# Nanobody mutations against a Roadblock/LAMTOR2 domain-containing protein

Target, from a Patescibacteria bacterium: MNQEAKEKKEKFQKIILSIITELIEPKKICVIVLANGRYVGIKTTEKDEEKLLKDGLFNNIKKTIVDISNKIYGKGTVTINLRGTF

Starting nanobody, numbered sequentially along the chain: QVQLVESGGGSAQPGGSLRLSCAVSGSISSILALGWFRQAPGKQRELVARIFSIGGRPNYADSVKGRFTISRDNGWNTVYLQSNSLKPEDSAVYYCNVRLYDYPTFELYYYWGQGTQVTVSS

Predicted starting complex, target first:
């Protein structure tokens, strides 16, 4: 992975973390971006995962993540998963 | 690059109302959140209300829930705080805040206004 790709990945991860942190203030969170922005994995605590899934919040977060991925990496399919809990 | 100008502060009687406004100008194409914070003398700045561009319910501090309402215009150029049933405890400097990312660089920024004083008579 070249330096430009690493910077894109890190910036994307930071934006996703910022969104989630402001919305639910998680106690522990990990965001992983793979496949040149086509995969986003999110892992948090069981309680914080419940907050994400409440009132359709995670669906709105996914739509926003897809939009940002398309801006950074170009249009494409993006997979966004909860990767279990801490 | 982004400027925030608060207005609508001033003095009120207990039980009264004030409507705070914050004009957001500059490069604002990628707003994530708009909010109001406040700081009373000798206290830390605290969240009052925040609205998110991604949707969901606005976030309110427990102390203002049911009394204050945050809103914004369709273009995200102005955020408002309708502050009803004011108490002396609401006296503080109120700051507008925006969180955004810059589109070409994707850097995250926080911008703060200079603040507007709200004083509720005891």
């Amino acid at each position: 992975m070249n330096q430009e790709a690493k910077e894109k990945k890190e910036k994307f991860q930071k934006i996703i973390l910022s969104i989630i942190t402001e919305l639910i203030e998680p106690k522990k969170i990990c965001v992983i971006v793979l496949a040149n922005g086509r995969y986003v994995g999110i892992k948090t605590t069981e309680k914080d995962e419940e907050k994400l899934l409440k009132d359709g919040l995670f669906n709105n977060i996914k739509k926003t993540i897809v939009d940002i991925s398309n801006k950074i990496y170009g249009k494409g399919t993006v997979t966004i998963n909860l990767r279990g809990t801490f | 690059q982004v400027q925030l100008v608060e207005s609508g502060g001033g003095s009120a009687q207990p039980g009264g109302s004030l409507r705070l406004s914050c004009a957001v100008s500059g490069s604002i194409s990628s707003i994530l959140a708009l909010g109001w914070f406040r700081q009373a003398p000798g206290k830390q700045r605290e969240l009052v209300a925040r609205i998110f561009s991604i949707g969901g319910r606005p976030n309110y501090a427990d102390s203002v829930k049911g009394r204050f309402t945050i809103s914004r215009d369709n273009g995200w150029n102005t955020v408002y705080l309708q502050s009803n049933s004011l108490k002396p405890e609401d006296s503080a400097v109120y700051y507008c805040n925006v969180r955004l990312y810059d589109y070409p660089t994707f850097e995250l920024y926080y911008y703060w206004g200079q603040g507007t004083q709200v004083t509720v008579s005891s």

All structures and outcomes here come from computational prediction, not measurement.

## Step 1: L32->N, Y110->D

Problem: What do L32->N in CDR1 and Y110->D in CDR3 do to the starting baseline?

Solution: The modelled interface deteriorates sharply, leaving no reliable pose. In the baseline, L32 packs against target I19 and Y110 hydrogen-bonds to target E22. Asparagine may suit a hydrophobic partner poorly, and aspartate could repel the glutamate.

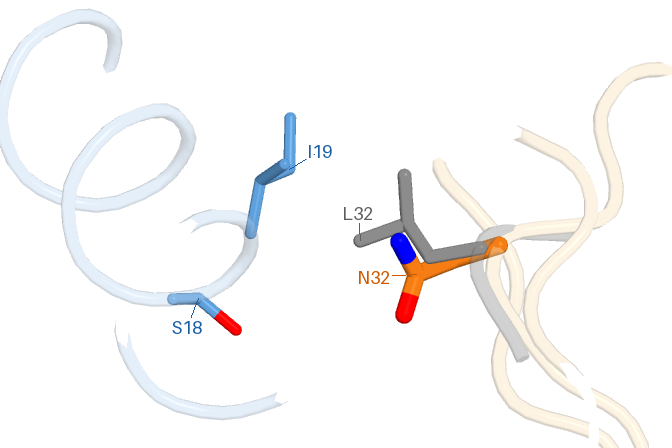
L32->N near target S18 and I19, with the old side chain gray, the new one orange and target residues blue. In every panel, a dashed line is a polar contact in that particular model; the description keeps to bonds found in a majority of the models.

## Step 2: T105->D, E107->W

Problem: How does CDR3 respond to T105->D with E107->W?

Solution: The predicted loss is large, and the binder's placement becomes uncertain. Both original residues hold target K11, T105 by a backbone hydrogen bond and E107 by a salt bridge. Tryptophan cannot form that bridge, which may contribute.

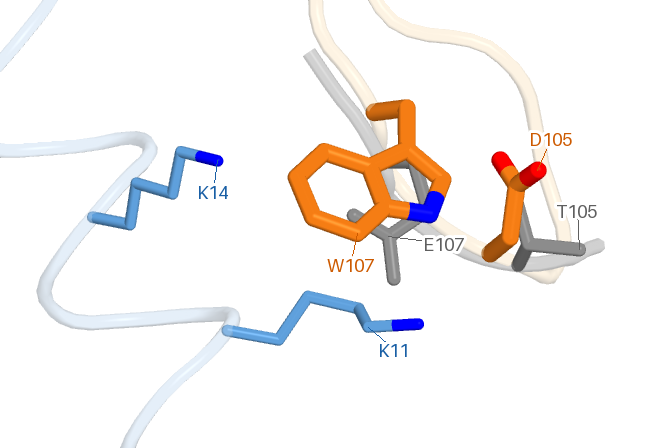
T105->D and E107->W beside target K11 and K14.

## Step 3: G55->N, F106->L, L108->Y

Problem: What follows from G55->N in CDR2 plus F106->L and L108->Y in CDR3?

Solution: The modelled interaction gets much weaker, with no dependable docking. Baseline G55 only grazes target N60, while F106 packs on target K11, I15, K71 and I72, and L108 on target K14, I15 and S18. Tyrosine might crowd that helical surface, but the three effects cannot be separated.

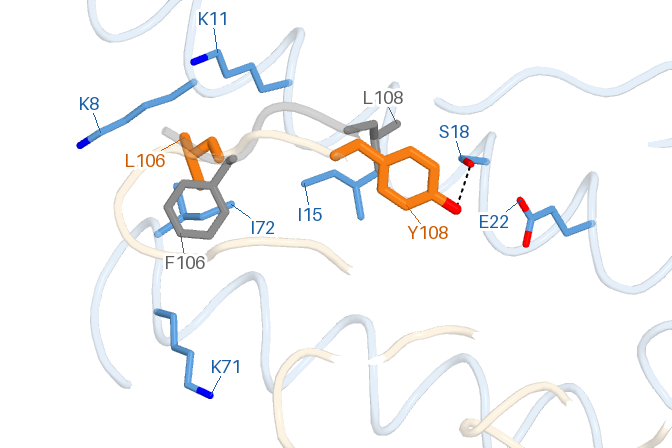
F106->L and L108->Y among target K11, I15, S18, K71 and I72.

## Step 4: L34->M, I54->V

Problem: What happens with L34->M in CDR1 and I54->V in CDR2?

Solution: The pair is predicted to stabilize the complex and becomes the baseline. Neither residue at 34 steadily touches the target. The smaller V54 keeps the packing on target L23 and T64 and the backbone hydrogen bond to target N60, but loses target I61. Binder R50 also loses its hydrogen bond to the target's E22 backbone, so the contacts do not explain the gain.

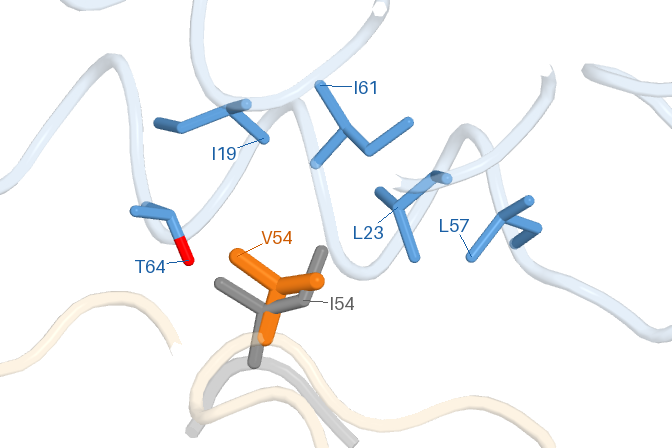
I54->V near target L23, I61 and T64.

## Step 5: L32->D, G56->H, L108->S

Problem: How do L32->D, G56->H and L108->S, one in each CDR, fare?

Solution: The predicted effect is strongly negative, and no convincing pose emerges. Baseline G56 brushes target L57 and N60. The leucines pack on target I19 and around target I15, so small polar replacements probably sacrifice hydrophobic contact.

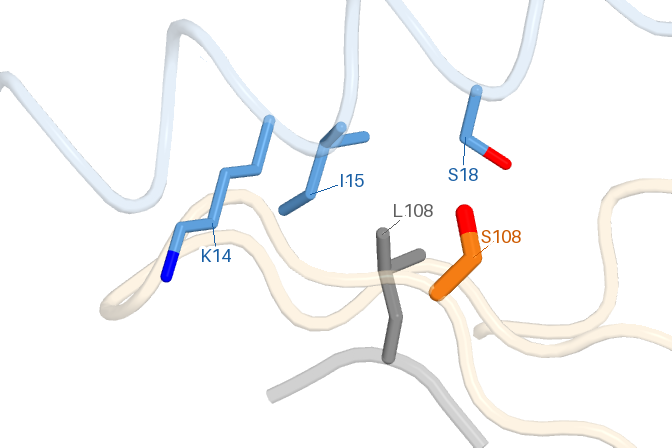
L108->S laid onto the baseline pose, near target K14, I15 and S18.

## Step 6: A33->S, T105->K

Problem: What comes of A33->S in CDR1 with T105->K in CDR3?

Solution: They are predicted to destabilize the complex severely, leaving its arrangement unresolved. Baseline A33 hardly touches target E22, while the T105 backbone bonds to target K11. A lysine there might repel K11, though the serine's part is unknown.

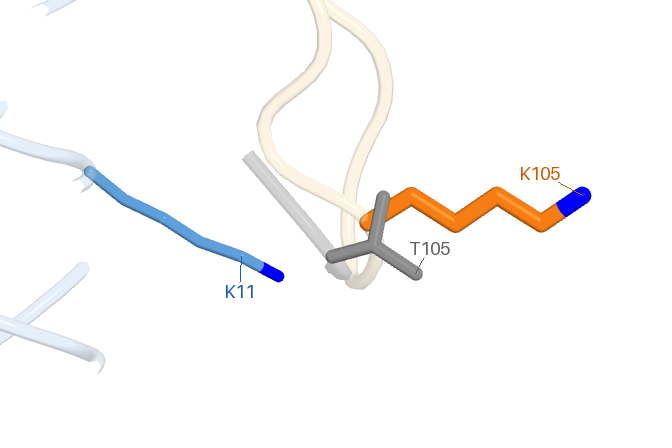
T105->K beside target K11.

## Step 7: F52->E, R99->Y

Problem: What is the effect of F52->E in CDR2 and R99->Y in CDR3?

Solution: A large predicted loss follows, without a trustworthy pose. Baseline F52 packs on target E22 and L23, and R99 hydrogen-bonds to target S18 and forms a salt bridge with E22. Removing the positive charge while adding a negative one plausibly disfavors binding near E22.

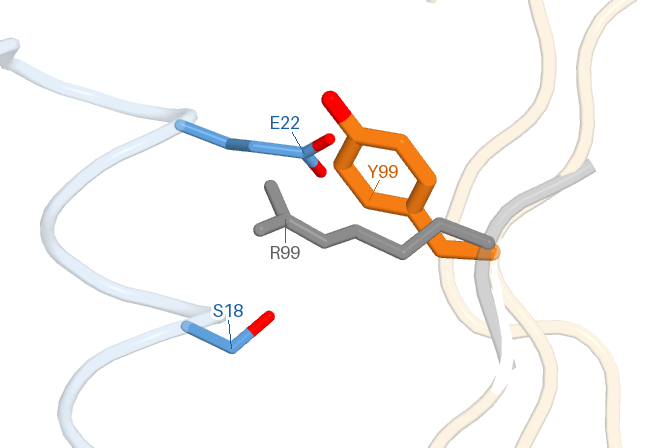
R99->Y laid onto the baseline pose, near target S18 and E22.

## Step 8: L32->D, R99->F

Problem: How does L32->D behave alongside R99->F?

Solution: The modelled interaction becomes far weaker, and the docking is unreliable. Aspartate puts a charge where leucine meets target I19, and phenylalanine cannot reproduce arginine's polar bonds to target S18 and E22. Either could be responsible.

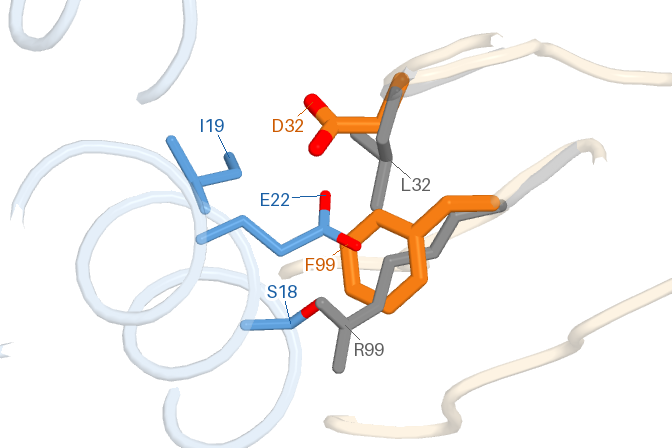
R99->F and L32->D laid onto the baseline pose, near target S18, I19 and E22.

## Step 9: V54->I, Y101->F

Problem: What does the reversion V54->I do together with Y101->F in CDR3?

Solution: The modelled interface deteriorates greatly, with no settled pose. Isoleucine adds bulk near target L23 and T64, though the starting design accommodates it. Baseline Y101 packs on target I15 and I68 and hydrogen-bonds to target K71. Phenylalanine lacks the hydroxyl, but that need not explain so large a drop.

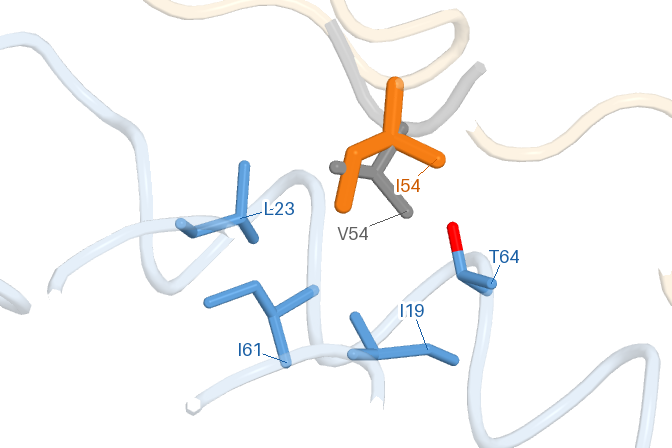
V54->I near target I19, L23, I61 and T64.

## Step 10: V54->L, T105->W

Problem: Where do V54->L and T105->W lead?

Solution: The predicted effect is heavily negative, and the binder cannot be placed with confidence. Leucine branches differently from the valine resting on target L23 and T64. Bulky tryptophan might disturb the loop whose backbone bonds to target K11.

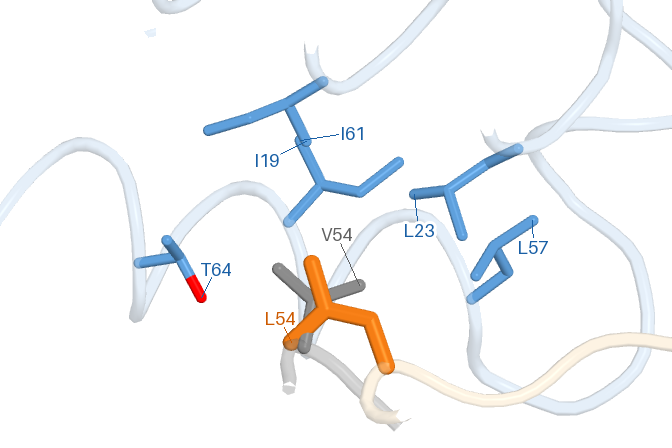
V54->L near target L23, L57, I61 and T64.

## Step 11: R50->Q, N59->D

Problem: How does CDR2 take R50->Q and N59->D?

Solution: The pair is predicted to destabilize the complex greatly, and no clear pose remains. Both baseline residues only skim target E22, so direct contacts explain little. The mutations make the binder more negative near that glutamate, which may be unfavorable.

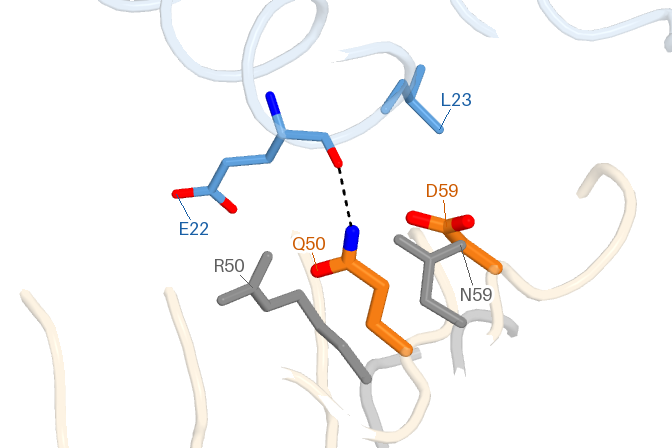
R50->Q and N59->D near target E22 and L23.

## Step 12: V54->E, R99->M

Problem: What results from V54->E with R99->M?

Solution: The modelled interaction gets weaker. The pose shifts, and E54 lies against target K63 and D67 instead of L23 and T64, probably repelled by D67. M99 only brushes target I19 and E22, without arginine's polar bonds. Binder R50 picks up a salt bridge to E22, but binder Y101 loses its hydrogen bond to target K71.

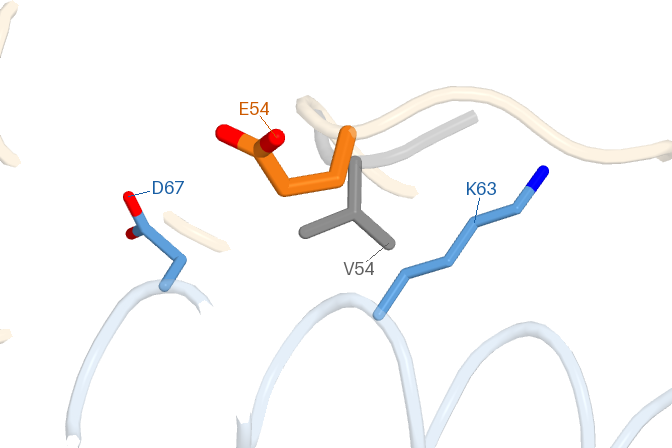
V54->E near target K63 and D67, with the old binder laid onto the new pose.

## Step 13: Y101->N, Y103->T

Problem: What do Y101->N and Y103->T in CDR3 change?

Solution: The predicted loss is large. The binder adopts a different pose, where N101 grazes target L17 and I29 and T103 has no steady partner. The tyrosines cover target I15, I68 and K71, a patch that small polar residues probably cannot hold.

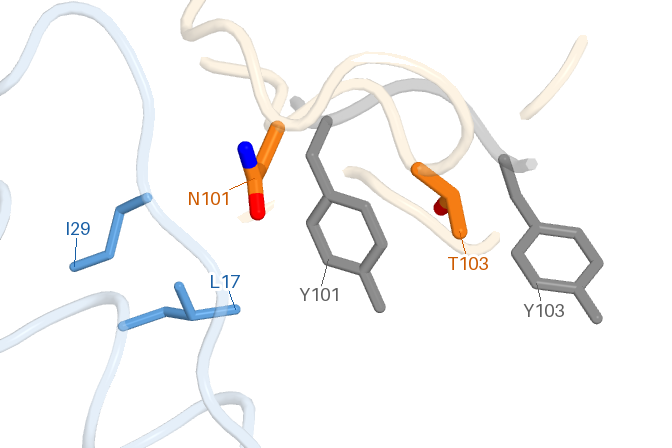
Y101->N and Y103->T near target L17 and I29, with the old binder laid onto the new pose.

## Step 14: Y101->I, F106->L

Problem: How do Y101->I and F106->L in CDR3 compare with the baseline?

Solution: The modelled interface improves, and both carry forward. I101 keeps target I15 but gives up I68 and the K71 hydrogen bond. L106 keeps target K11, I15 and I72, trading K71 for K8. The pose shifts, bringing binder L32 onto target I68 and binder F52 onto target L57.

Compact aliphatic side chains may fit this patch better than rings, though neither mutation is tested alone. Evidently the design can do without the Y101 hydrogen bond, and L106, also present in step 3, is acceptable in this combination.

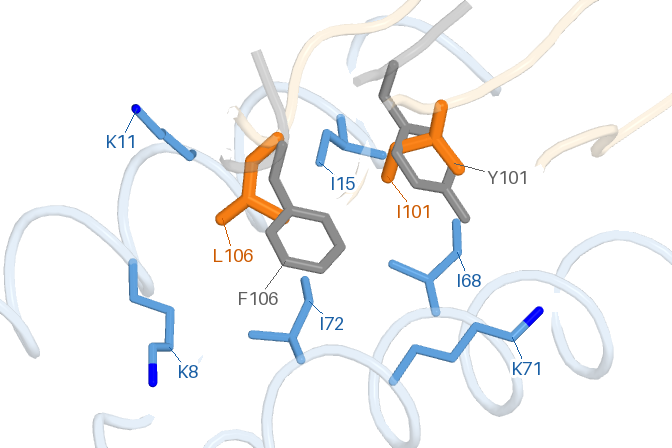
F106->L and Y101->I among target K8, K11, I15, I68, K71 and I72.

## Step 15: G56->S, L108->F

Problem: What happens with G56->S in CDR2 and L108->F in CDR3?

Solution: The predicted effect is negative. Position 56 stays marginal, brushing target L23 and L57 instead of N60 and K63. F108 adds target S18 to leucine's I15 contact, but the pose shifts and binder L32 leaves target I68. The ring may be too bulky, although the contacts give no clear cause.

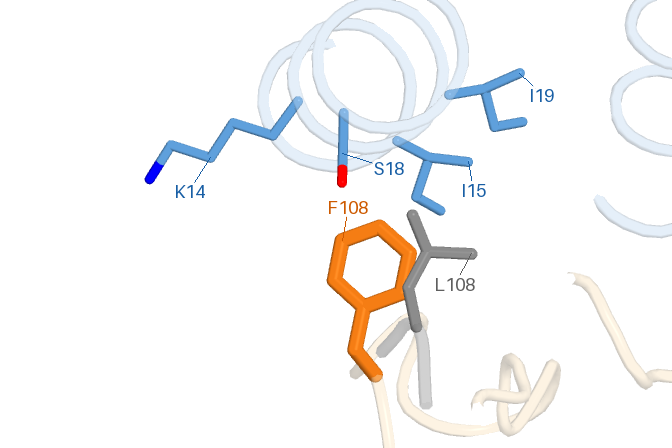
L108->F near target K14, I15, S18 and I19.

## Step 16: S29->G, F52->L

Problem: How does the design respond to S29->G in CDR1 and F52->L in CDR2?

Solution: The pair brings a predicted loss. G29 drops serine's faint contact with target K71. In a shifted pose, L52 packs on target E22 and L23, whereas F52 reaches L23, L57 and N60. The broader ring may cover this surface better.

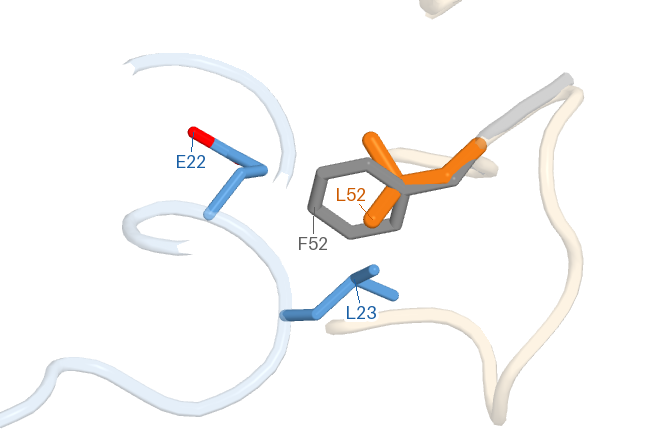
F52->L near target E22 and L23, with the old binder laid onto the new pose.

## Step 17: G56->N, P104->E, Y109->Q

Problem: What do G56->N in CDR2 and P104->E and Y109->Q in CDR3 bring?

Solution: The modelled interaction gets stronger, and all three are kept. None steadily touches the target, so the gain is presumably indirect, perhaps through loop shape or charge. Binder L32, F52 and V54 regain target I19, E22 and L23 respectively, while binder contacts from L32 to I68, R50 to L23 and F52 to L57 disappear.

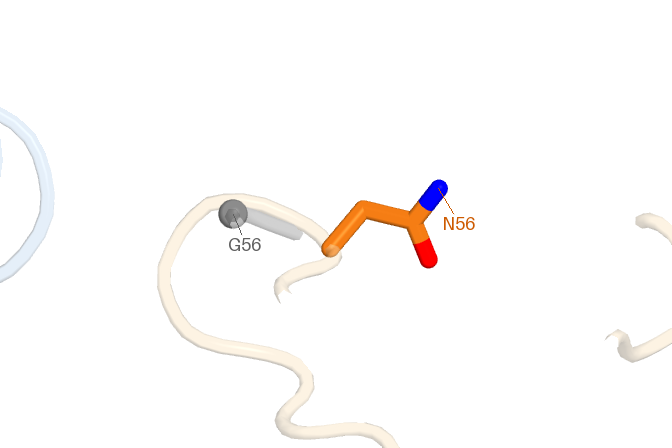
G56->N with the old binder laid onto the new pose and no target residue close enough to draw.

## The resulting design

The best design combines L34->M, I54->V, G56->N, Y101->I, P104->E, F106->L and Y109->Q. It shows a large predicted gain over the start and a confidently modelled interface.

Final sequence: QVQLVESGGGSAQPGGSLRLSCAVSGSISSILAMGWFRQAPGKQRELVARIFSVGNRPNYADSVKGRFTISRDNGWNTVYLQSNSLKPEDSAVYYCNVRLIDYETLELQYYWGQGTQVTVSS

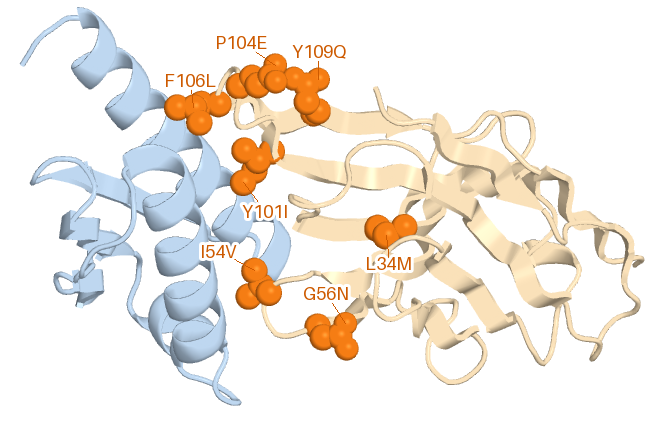
The whole complex, with the target pale blue, the binder pale orange and mutated side chains as orange spheres.

## What this target wants

The predictions favor hydrophobic coverage of the target's helices. Binder L32 meets target I19, aromatic F52 covers E22 and L23, and compact V54 sits on L23, N60, I61 and T64. In CDR3, aliphatic I101, L106 and L108 cover target I15, I68 and I72, while Y103 lies on K71 and I72.

Favored polar anchors are positive R99 at target S18 and E22, and negative E107 with the T105 backbone at target K11. Binder R57 adds hydrogen bonds to target N60 and the D55 backbone, and the binder's S29 backbone bonds to target K71.

Since every step combines mutations, individual warnings remain inferences. The predictions argue against small polar residues at binder positions 32, 101, 103 and 108, rings at 108, replacing R99 or T105, and adding negative charge near target E22 or D67.